Side-chain swaps in a minibinder against a cytochrome b5 domain protein

The target is a eukaryotic cytochrome b5 heme-binding domain-containing protein.

Target sequence: MATELTAAQLRAYDGTDPSKPIYVSIRGKVYDVTSGRSFYGPGGAYAIFAGREASRALGKMSKDEADVSGDLSGLTEKELGVLADWETKFQAKYPIVARLTDA

Starting binder: SPYEGVSPEDRERVKELLAELPGVPKAELVAEYGEEELERRVYEHLRKMSPKGRKAAMREYMSLDNIDMAILLNKVIERLEAEEAAAQ

Here is the predicted structure of the unmutated complex.
Amino acid sequence: MATELTAAQLRAYDGTDPSKPIYVSIRGKVYDVTSGRSFYGPGGAYAIFAGREASRALGKMSKDEADVSGDLSGLTEKELGVLADWETKFQAKYPIVARLTDA
Amino acid sequence: SPYEGVSPEDRERVKELLAELPGVPKAELVAEYGEEELERRVYEHLRKMSPKGRKAAMREYMSLDNIDMAILLNKVIERLEAEEAAAQ
Repeated sequence: MATELTAAQLRAYDGTDPSKPIYVSIRGKVYDVTSGRSFYGPGGAYAIFAGREASRALGKMSKDEADVSGDLSGLTEKELGVLADWETKFQAKYPIVARLTDA
Repeated sequence: SPYEGVSPEDRERVKELLAELPGVPKAELVAEYGEEELERRVYEHLRKMSPKGRKAAMREYMSLDNIDMAILLNKVIERLEAEEAAAQ
């Protein structure tokens, strides 16, 4: 059952509140990554993505702050393919719990 | 399939890579080998593979939710592609 979230609302699910799940958005689909808290929670290797739309970063294989966004402009066909591979892996591992309304 | 078009030899090479550089957090591999040596070991495994084999290897780390190793493999793949293009 899908819920809608704005990007601002999504930020509340960045793992800093232990009473809330951790979410990551990819192409506007919000995944519950709480089972990966060791990676996505505060201090984790992938904490930069928690509570955020990660599409550009994943397609570009980047952890640069400037790439943590839903902006896919300028991505090559190869980078879009990498993004599709990440989407497939997230869909296999994490439930989709919402969609972004302003992605 | 993640191995579509991947030769039996490259499938074995992917297994060899994962046996040496398992899907543990990259930081553990860096602690063991150092960053430079880790990258060199990734390079030596990937240089032996076809482009499809290299992608299959990267997808294995993706399936393990190992973003950092997937990024390292992608970096090395881009390096190899540049080297191979320059040699043509």

Every structure and binding outcome here is a prediction from a modelled interface, not a measurement.

1. Q: Binder Ile67 rests against target Tyr46, Phe49 and Trp86, with a backbone hydrogen bond to Tyr46. Up, down or flat: where does p.Ile67Met take predicted binding relative to the starting design, our initial reference? A: Down. Methionine keeps those contacts and reaches target Leu58, but binder Glu78 loses its salt bridge to target Lys78. Branched, less flexible isoleucine may fit this aromatic patch better.

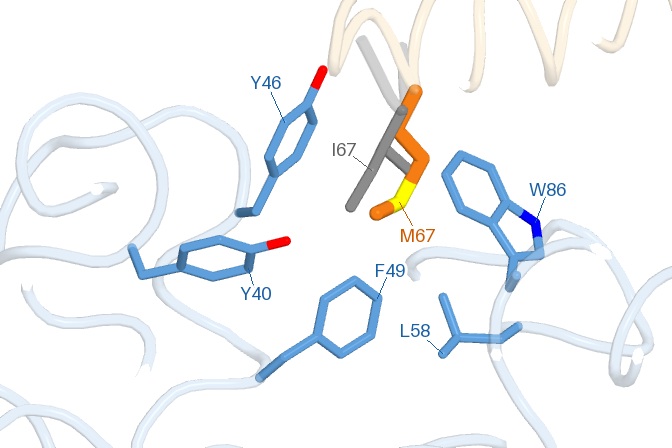
Binder p.Ile67Met (old side chain gray, new orange) with target Tyr46, Phe49, Leu58 and Trp86 (blue). In every panel, a dashed line is a polar contact in that particular model; the text goes by what most predictions agree on, which may be fewer bonds.

2. Q: Binder Ala70, in helix 5, touches target Trp86. What's the verdict on p.Ala70Tyr? A: Unfavourable, with weaker predicted binding. Tyrosine adds contacts with target Met61 and Val82, while binder Met58, Ser63 and Glu81 lose contacts and others form. The bulky ring probably shifts the surrounding fit.

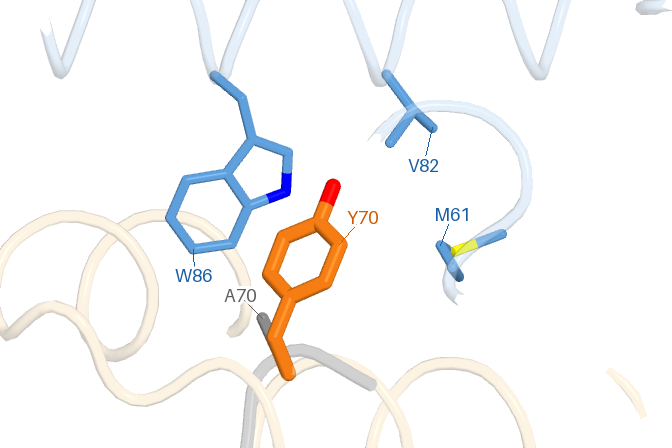
Binder p.Ala70Tyr with target Met61, Val82 and Trp86.

3. Q: Binder Met62, in helix 4, lies against target Asp85 and Trp86. Does p.Met62Asp sacrifice predicted strength? A: Yes, heavily. No reliable bound arrangement emerges. Aspartate likely gives up nonpolar packing and brings a negative charge near target Asp85.

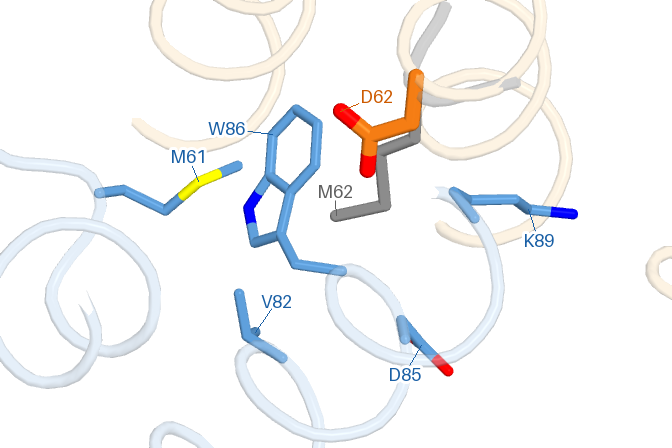
Binder p.Met62Asp, laid onto the earlier pose, with target Asp85 and Trp86.

4. Q: Binder Arg59 and Glu78 form salt bridges with target Asp85 and Lys78 respectively, and binder Ile67 occupies the aromatic patch. Should p.Arg59Val/p.Ile67Glu/p.Glu78Arg bind worse than the reference? A: Yes, the prediction is far worse. The binder cannot be placed with confidence. Broken charge pairs and a carboxylate among aromatic rings are plausible causes, though their effects cannot be separated.

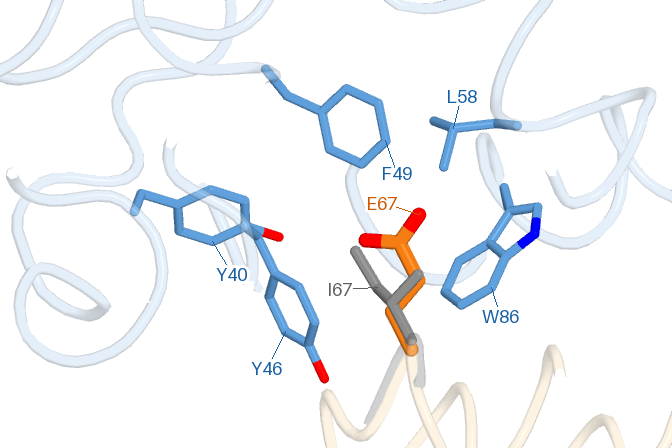
Binder p.Ile67Glu, laid onto the earlier pose, with target Tyr46, Phe49 and Trp86.

5. Q: Binder Met62 contacts target Asp85 and Trp86. Is p.Met62Arg affinity-enhancing, affinity-reducing or neutral? A: Strongly affinity-reducing in the model, which finds no dependable complex. Arginine could pair with target Asp85, but this site seems to prefer uncharged packing.

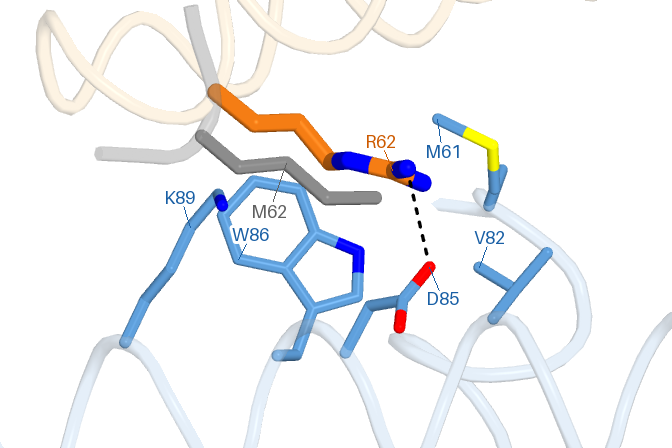
Binder p.Met62Arg with target Asp85, Trp86 and Lys89.

6. Q: Binder Asp68, in helix 5, pairs with target Lys63 and meets target Tyr46 through packing and a backbone hydrogen bond. True or false: p.Asp68Leu would outperform the reference. A: False, it is expected to underperform badly. Its placement is uncertain, plausibly because leucine cannot supply the salt bridge.

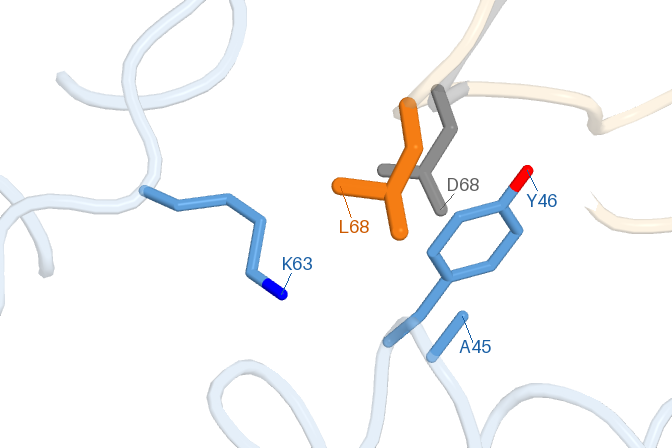
Binder p.Asp68Leu with target Ala45, Tyr46 and Lys63.

7. Q: Binder Pro2 sits in a loop without lasting target contact. Does p.Pro2Gln move predicted binding up, down or leave it flat? A: Up, and this variant becomes the reference. Glutamine also lacks a steady partner, although binder Ser63 gains a hydrogen bond to target Lys89. Any benefit appears indirect.

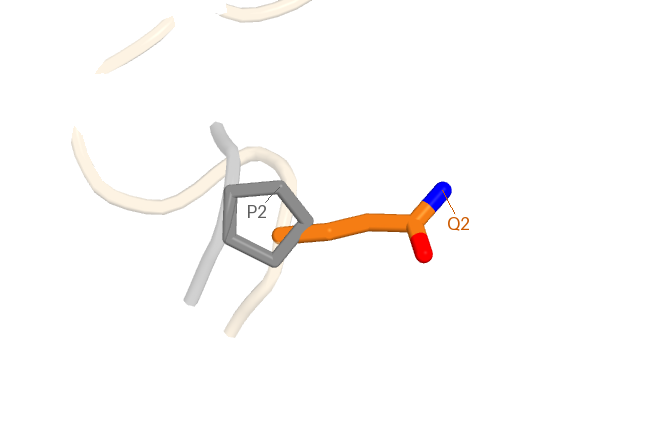
Binder p.Pro2Gln, with no target residue close enough to draw.

8. Q: Binder Pro8, in helix 1, has no consistent target contact. What's the verdict on p.Pro8Glu? A: Neutral. Predicted binding is about the same, so the swap is not kept. Binder Arg59 adds packing against target Asp85, but the glutamate is probably too remote to matter.

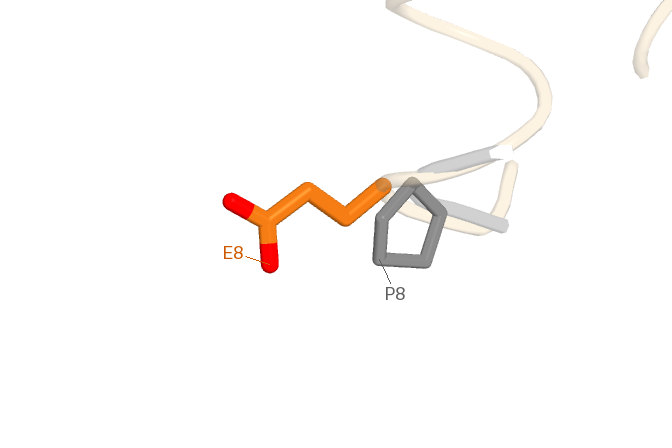
Binder p.Pro8Glu, with no target residue within drawing range.

9. Q: Binder Ala70 sits against target Trp86. Does p.Ala70Leu sacrifice predicted strength? A: Yes, a great deal. Leucine touches target Met61 and Trp86, but packing elsewhere against target Tyr46, Lys89 and Tyr94 is lost. As with tyrosine, extra bulk seems to displace other contacts.

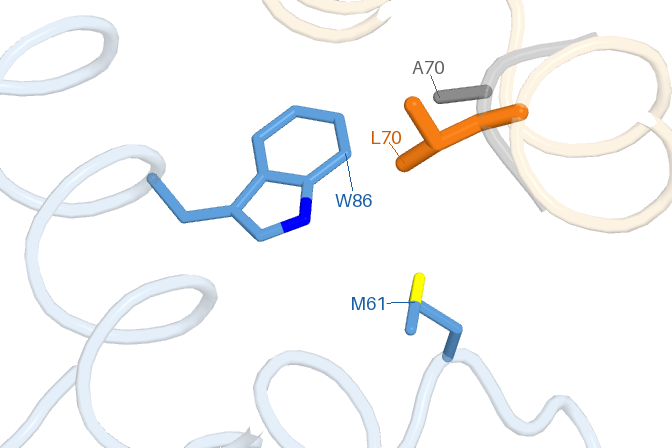
Binder p.Ala70Leu with target Met61 and Trp86.

10. Q: Binder Lys55, in helix 4, grazes target Asp85, and binder Glu78 pairs with target Lys78. Binder loop residue Asp65 touches target Phe39, Lys93 and Tyr94, with a salt bridge to Lys93, a hydrogen bond to Tyr94 and a backbone hydrogen bond to Tyr46. Should p.Lys55Tyr/p.Asp65Arg/p.Glu78Asp bind worse than the reference? A: No, it is predicted to bind better and becomes the reference. Binder Tyr55 packs against and hydrogen-bonds to target Lys78, while binder Asp78 keeps the salt bridge. Binder Arg65 lies along target Lys89 and Lys93, hydrogen-bonding to the Lys89 backbone, and binder Pro25 reaches target Phe39. No single swap can take the credit.

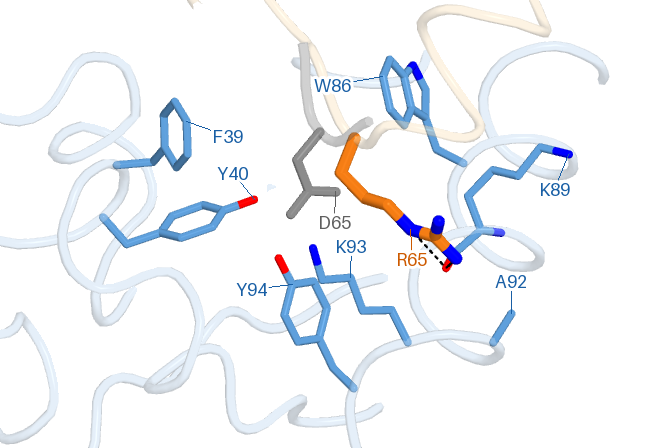
Binder p.Asp65Arg with target Phe39, Lys89, Lys93 and Tyr94.

11. Q: Binder Met62 touches target Asp85, Trp86 and Lys89. Binder Ser63 and Arg65 both hydrogen-bond to that lysine, and Arg65 also touches target Lys93. Classify p.Met62Arg/p.Ser63Glu/p.Arg65Tyr as affinity-enhancing, affinity-reducing or neutral. A: Sharply affinity-reducing, as computed. Binder Arg62 and Glu63 form salt bridges with target Asp85 and Lys89 respectively, and binder Tyr65 reaches target Phe39 and Tyr46. However, binder Arg59 loses its own bridge, and binder Met58 and Ala70 lose packing. The new contacts may be crowding out more useful ones.

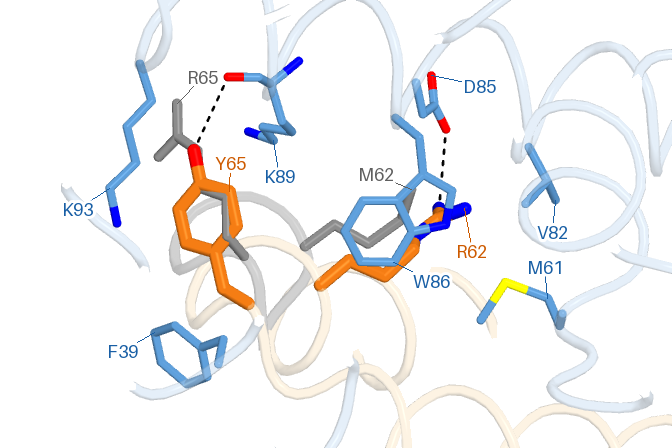
Binder p.Met62Arg/p.Arg65Tyr with target Phe39, Asp85, Trp86 and Lys89.

12. Q: Binder Asp68 still engages target Tyr46 and Lys63. True or false: p.Asp68Val would outperform the reference. A: False, predicted binding is much weaker. Like leucine, the smaller valine yields no trustworthy complex, suggesting that the missing carboxylate matters more than size.

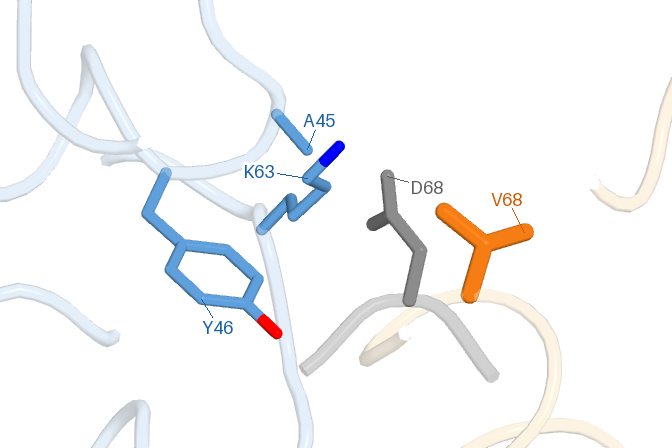
Binder p.Asp68Val with target Ala45, Tyr46 and Lys63.

13. Q: Binder Met62, Ile67 and Ala70 all meet target Trp86. Up, down or flat: how does p.Met62Tyr/p.Ile67Arg/p.Ala70Asp affect modelled binding? A: Far down. The model settles on no convincing arrangement. A large ring and two charges together probably disrupt the nonpolar packing around the tryptophan.

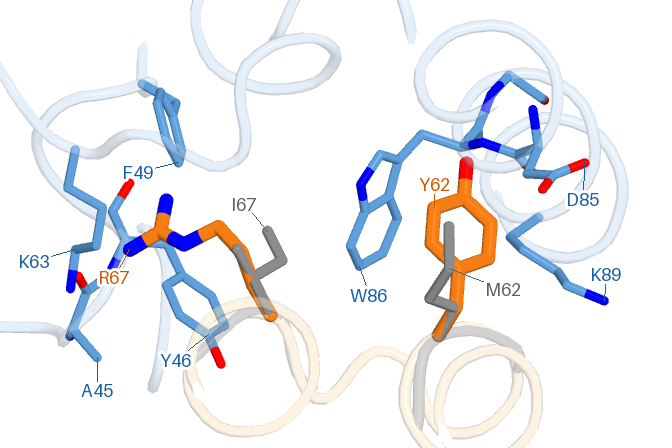
Binder p.Met62Tyr/p.Ile67Arg, laid onto the earlier pose, with target Tyr46, Phe49, Asp85 and Trp86.

14. Q: Binder Glu81, in helix 5, forms a salt bridge with target Lys78. What's the verdict on p.Glu81Leu? A: Unfavourable, with weaker expected binding. Leucine finds no steady partner. Target Lys78 also loses its hydrogen bond with binder Tyr55, and a new one with binder Asn74 apparently does not compensate.

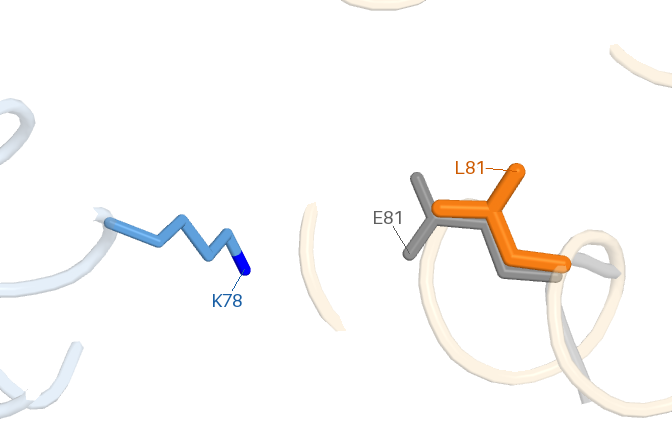
Binder p.Glu81Leu with target Lys78.

15. Q: Binder Met62 nestles against target Asp85, Trp86 and Lys89. Does p.Met62Leu sacrifice predicted strength? A: Yes, severely. Even this conservative swap leaves the binder's position unresolved. Being nonpolar seems insufficient here, and methionine's reach and unbranched shape probably matter too.

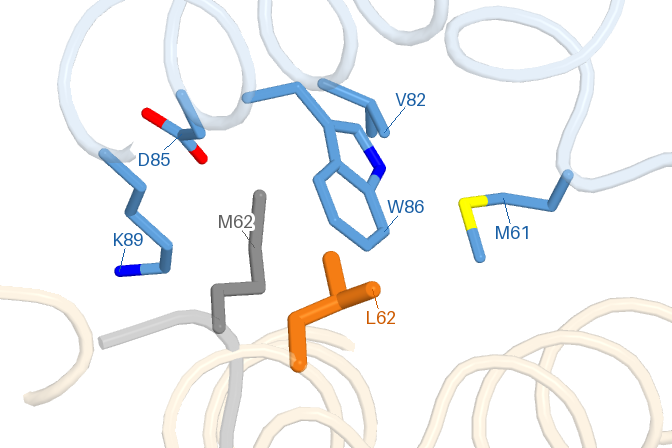
Binder p.Met62Leu with target Asp85, Trp86 and Lys89.

16. Q: Binder Arg65 lies along target Lys89 and Lys93 and hydrogen-bonds to the Lys89 backbone. Should p.Arg65Met bind worse than the reference? A: No, it is expected to bind better and becomes the reference. Methionine drops the hydrogen bond, stays against both lysines and adds target Phe90, while binder Gln2 now hydrogen-bonds to target Lys89. Added nonpolar packing and less positive charge beside the lysines may explain the gain.

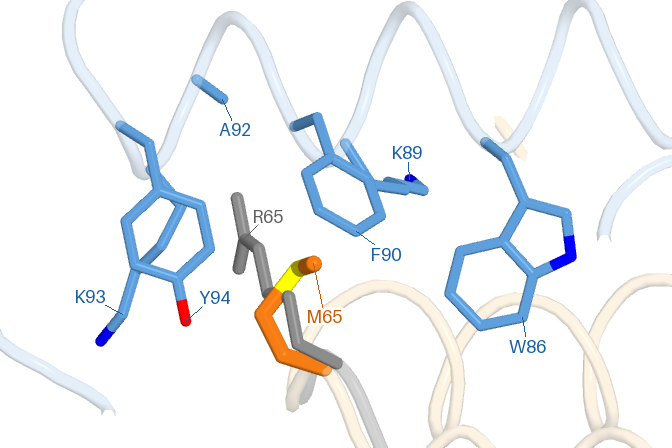
Binder p.Arg65Met with target Lys89, Phe90 and Lys93.

17. Q: Binder Arg59 pairs with target Asp85, binder Ile67 fills the aromatic patch, and binder Ile71 touches target Met61 and Lys63. Classify p.Arg59Asn/p.Ile67Leu/p.Ile71Trp as affinity-enhancing, affinity-reducing or neutral. A: Affinity-reducing, by a large predicted margin. Binder Asn59 trades the salt bridge for a hydrogen bond to target Lys89. Binder Leu67 misses target Phe49, while binder Trp71 spreads across target Phe49, Met61, Ser62 and Lys63. The lost bridge, the altered packing or both could be responsible.

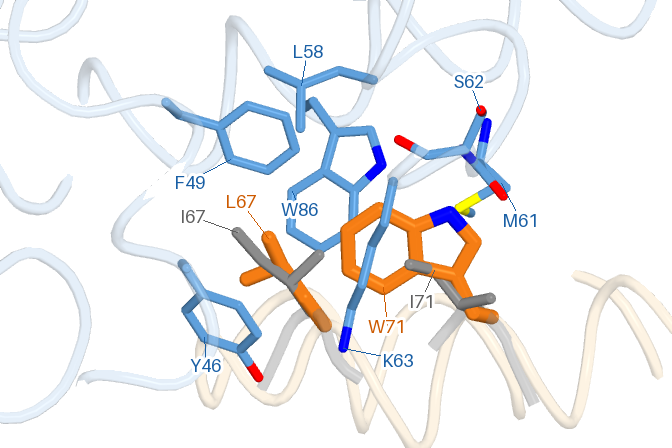
Binder p.Ile67Leu/p.Ile71Trp with target Tyr46, Phe49, Met61 and Lys63.

The best design is variant 16, which carries p.Pro2Gln/p.Lys55Tyr/p.Asp65Met/p.Glu78Asp relative to the start and is predicted to bind far better than the starting binder.

Final binder: SQYEGVSPEDRERVKELLAELPGVPKAELVAEYGEEELERRVYEHLRKMSPKGRYAAMREYMSLMNIDMAILLNKVIDRLEAEEAAAQ

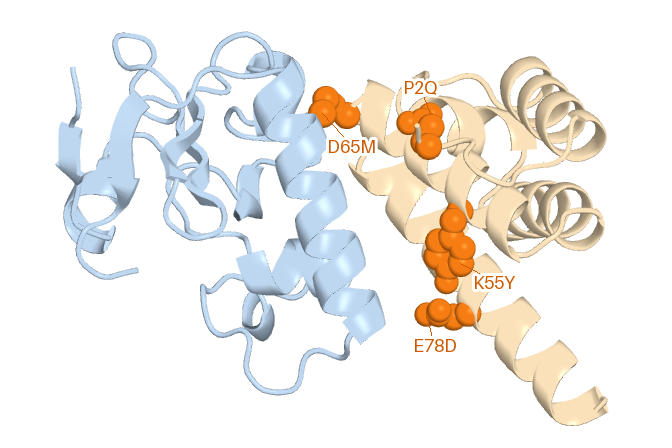
The whole final complex, with the target pale blue, the binder pale orange and side chains that differ from the start as orange spheres.

The predictions favor a closely fitted nonpolar core around target Trp86: flexible methionine at binder position 62, isoleucine at 67 and small alanine at 70. Beside it, methionine at binder position 65 suits target Lys89, Phe90 and Lys93 better than arginine does.

Around that core, they favor acidic partners for the target's lysines, with binder Asp68 facing target Lys63 and binder Glu81 facing target Lys78. Binder Tyr55 and Asp78 also engage target Lys78, and binder Arg59 pairs with target Asp85, though these positions are tested only in combination. Glutamine is preferred over proline at binder position 2, for unclear reasons.

The changes to avoid, by these predictions, are replacing binder Met62 or Ile67 even with similar residues, enlarging Ala70, and making Asp68 or Glu81 nonpolar. Extra contacts at one position can come at the cost of the fit around it.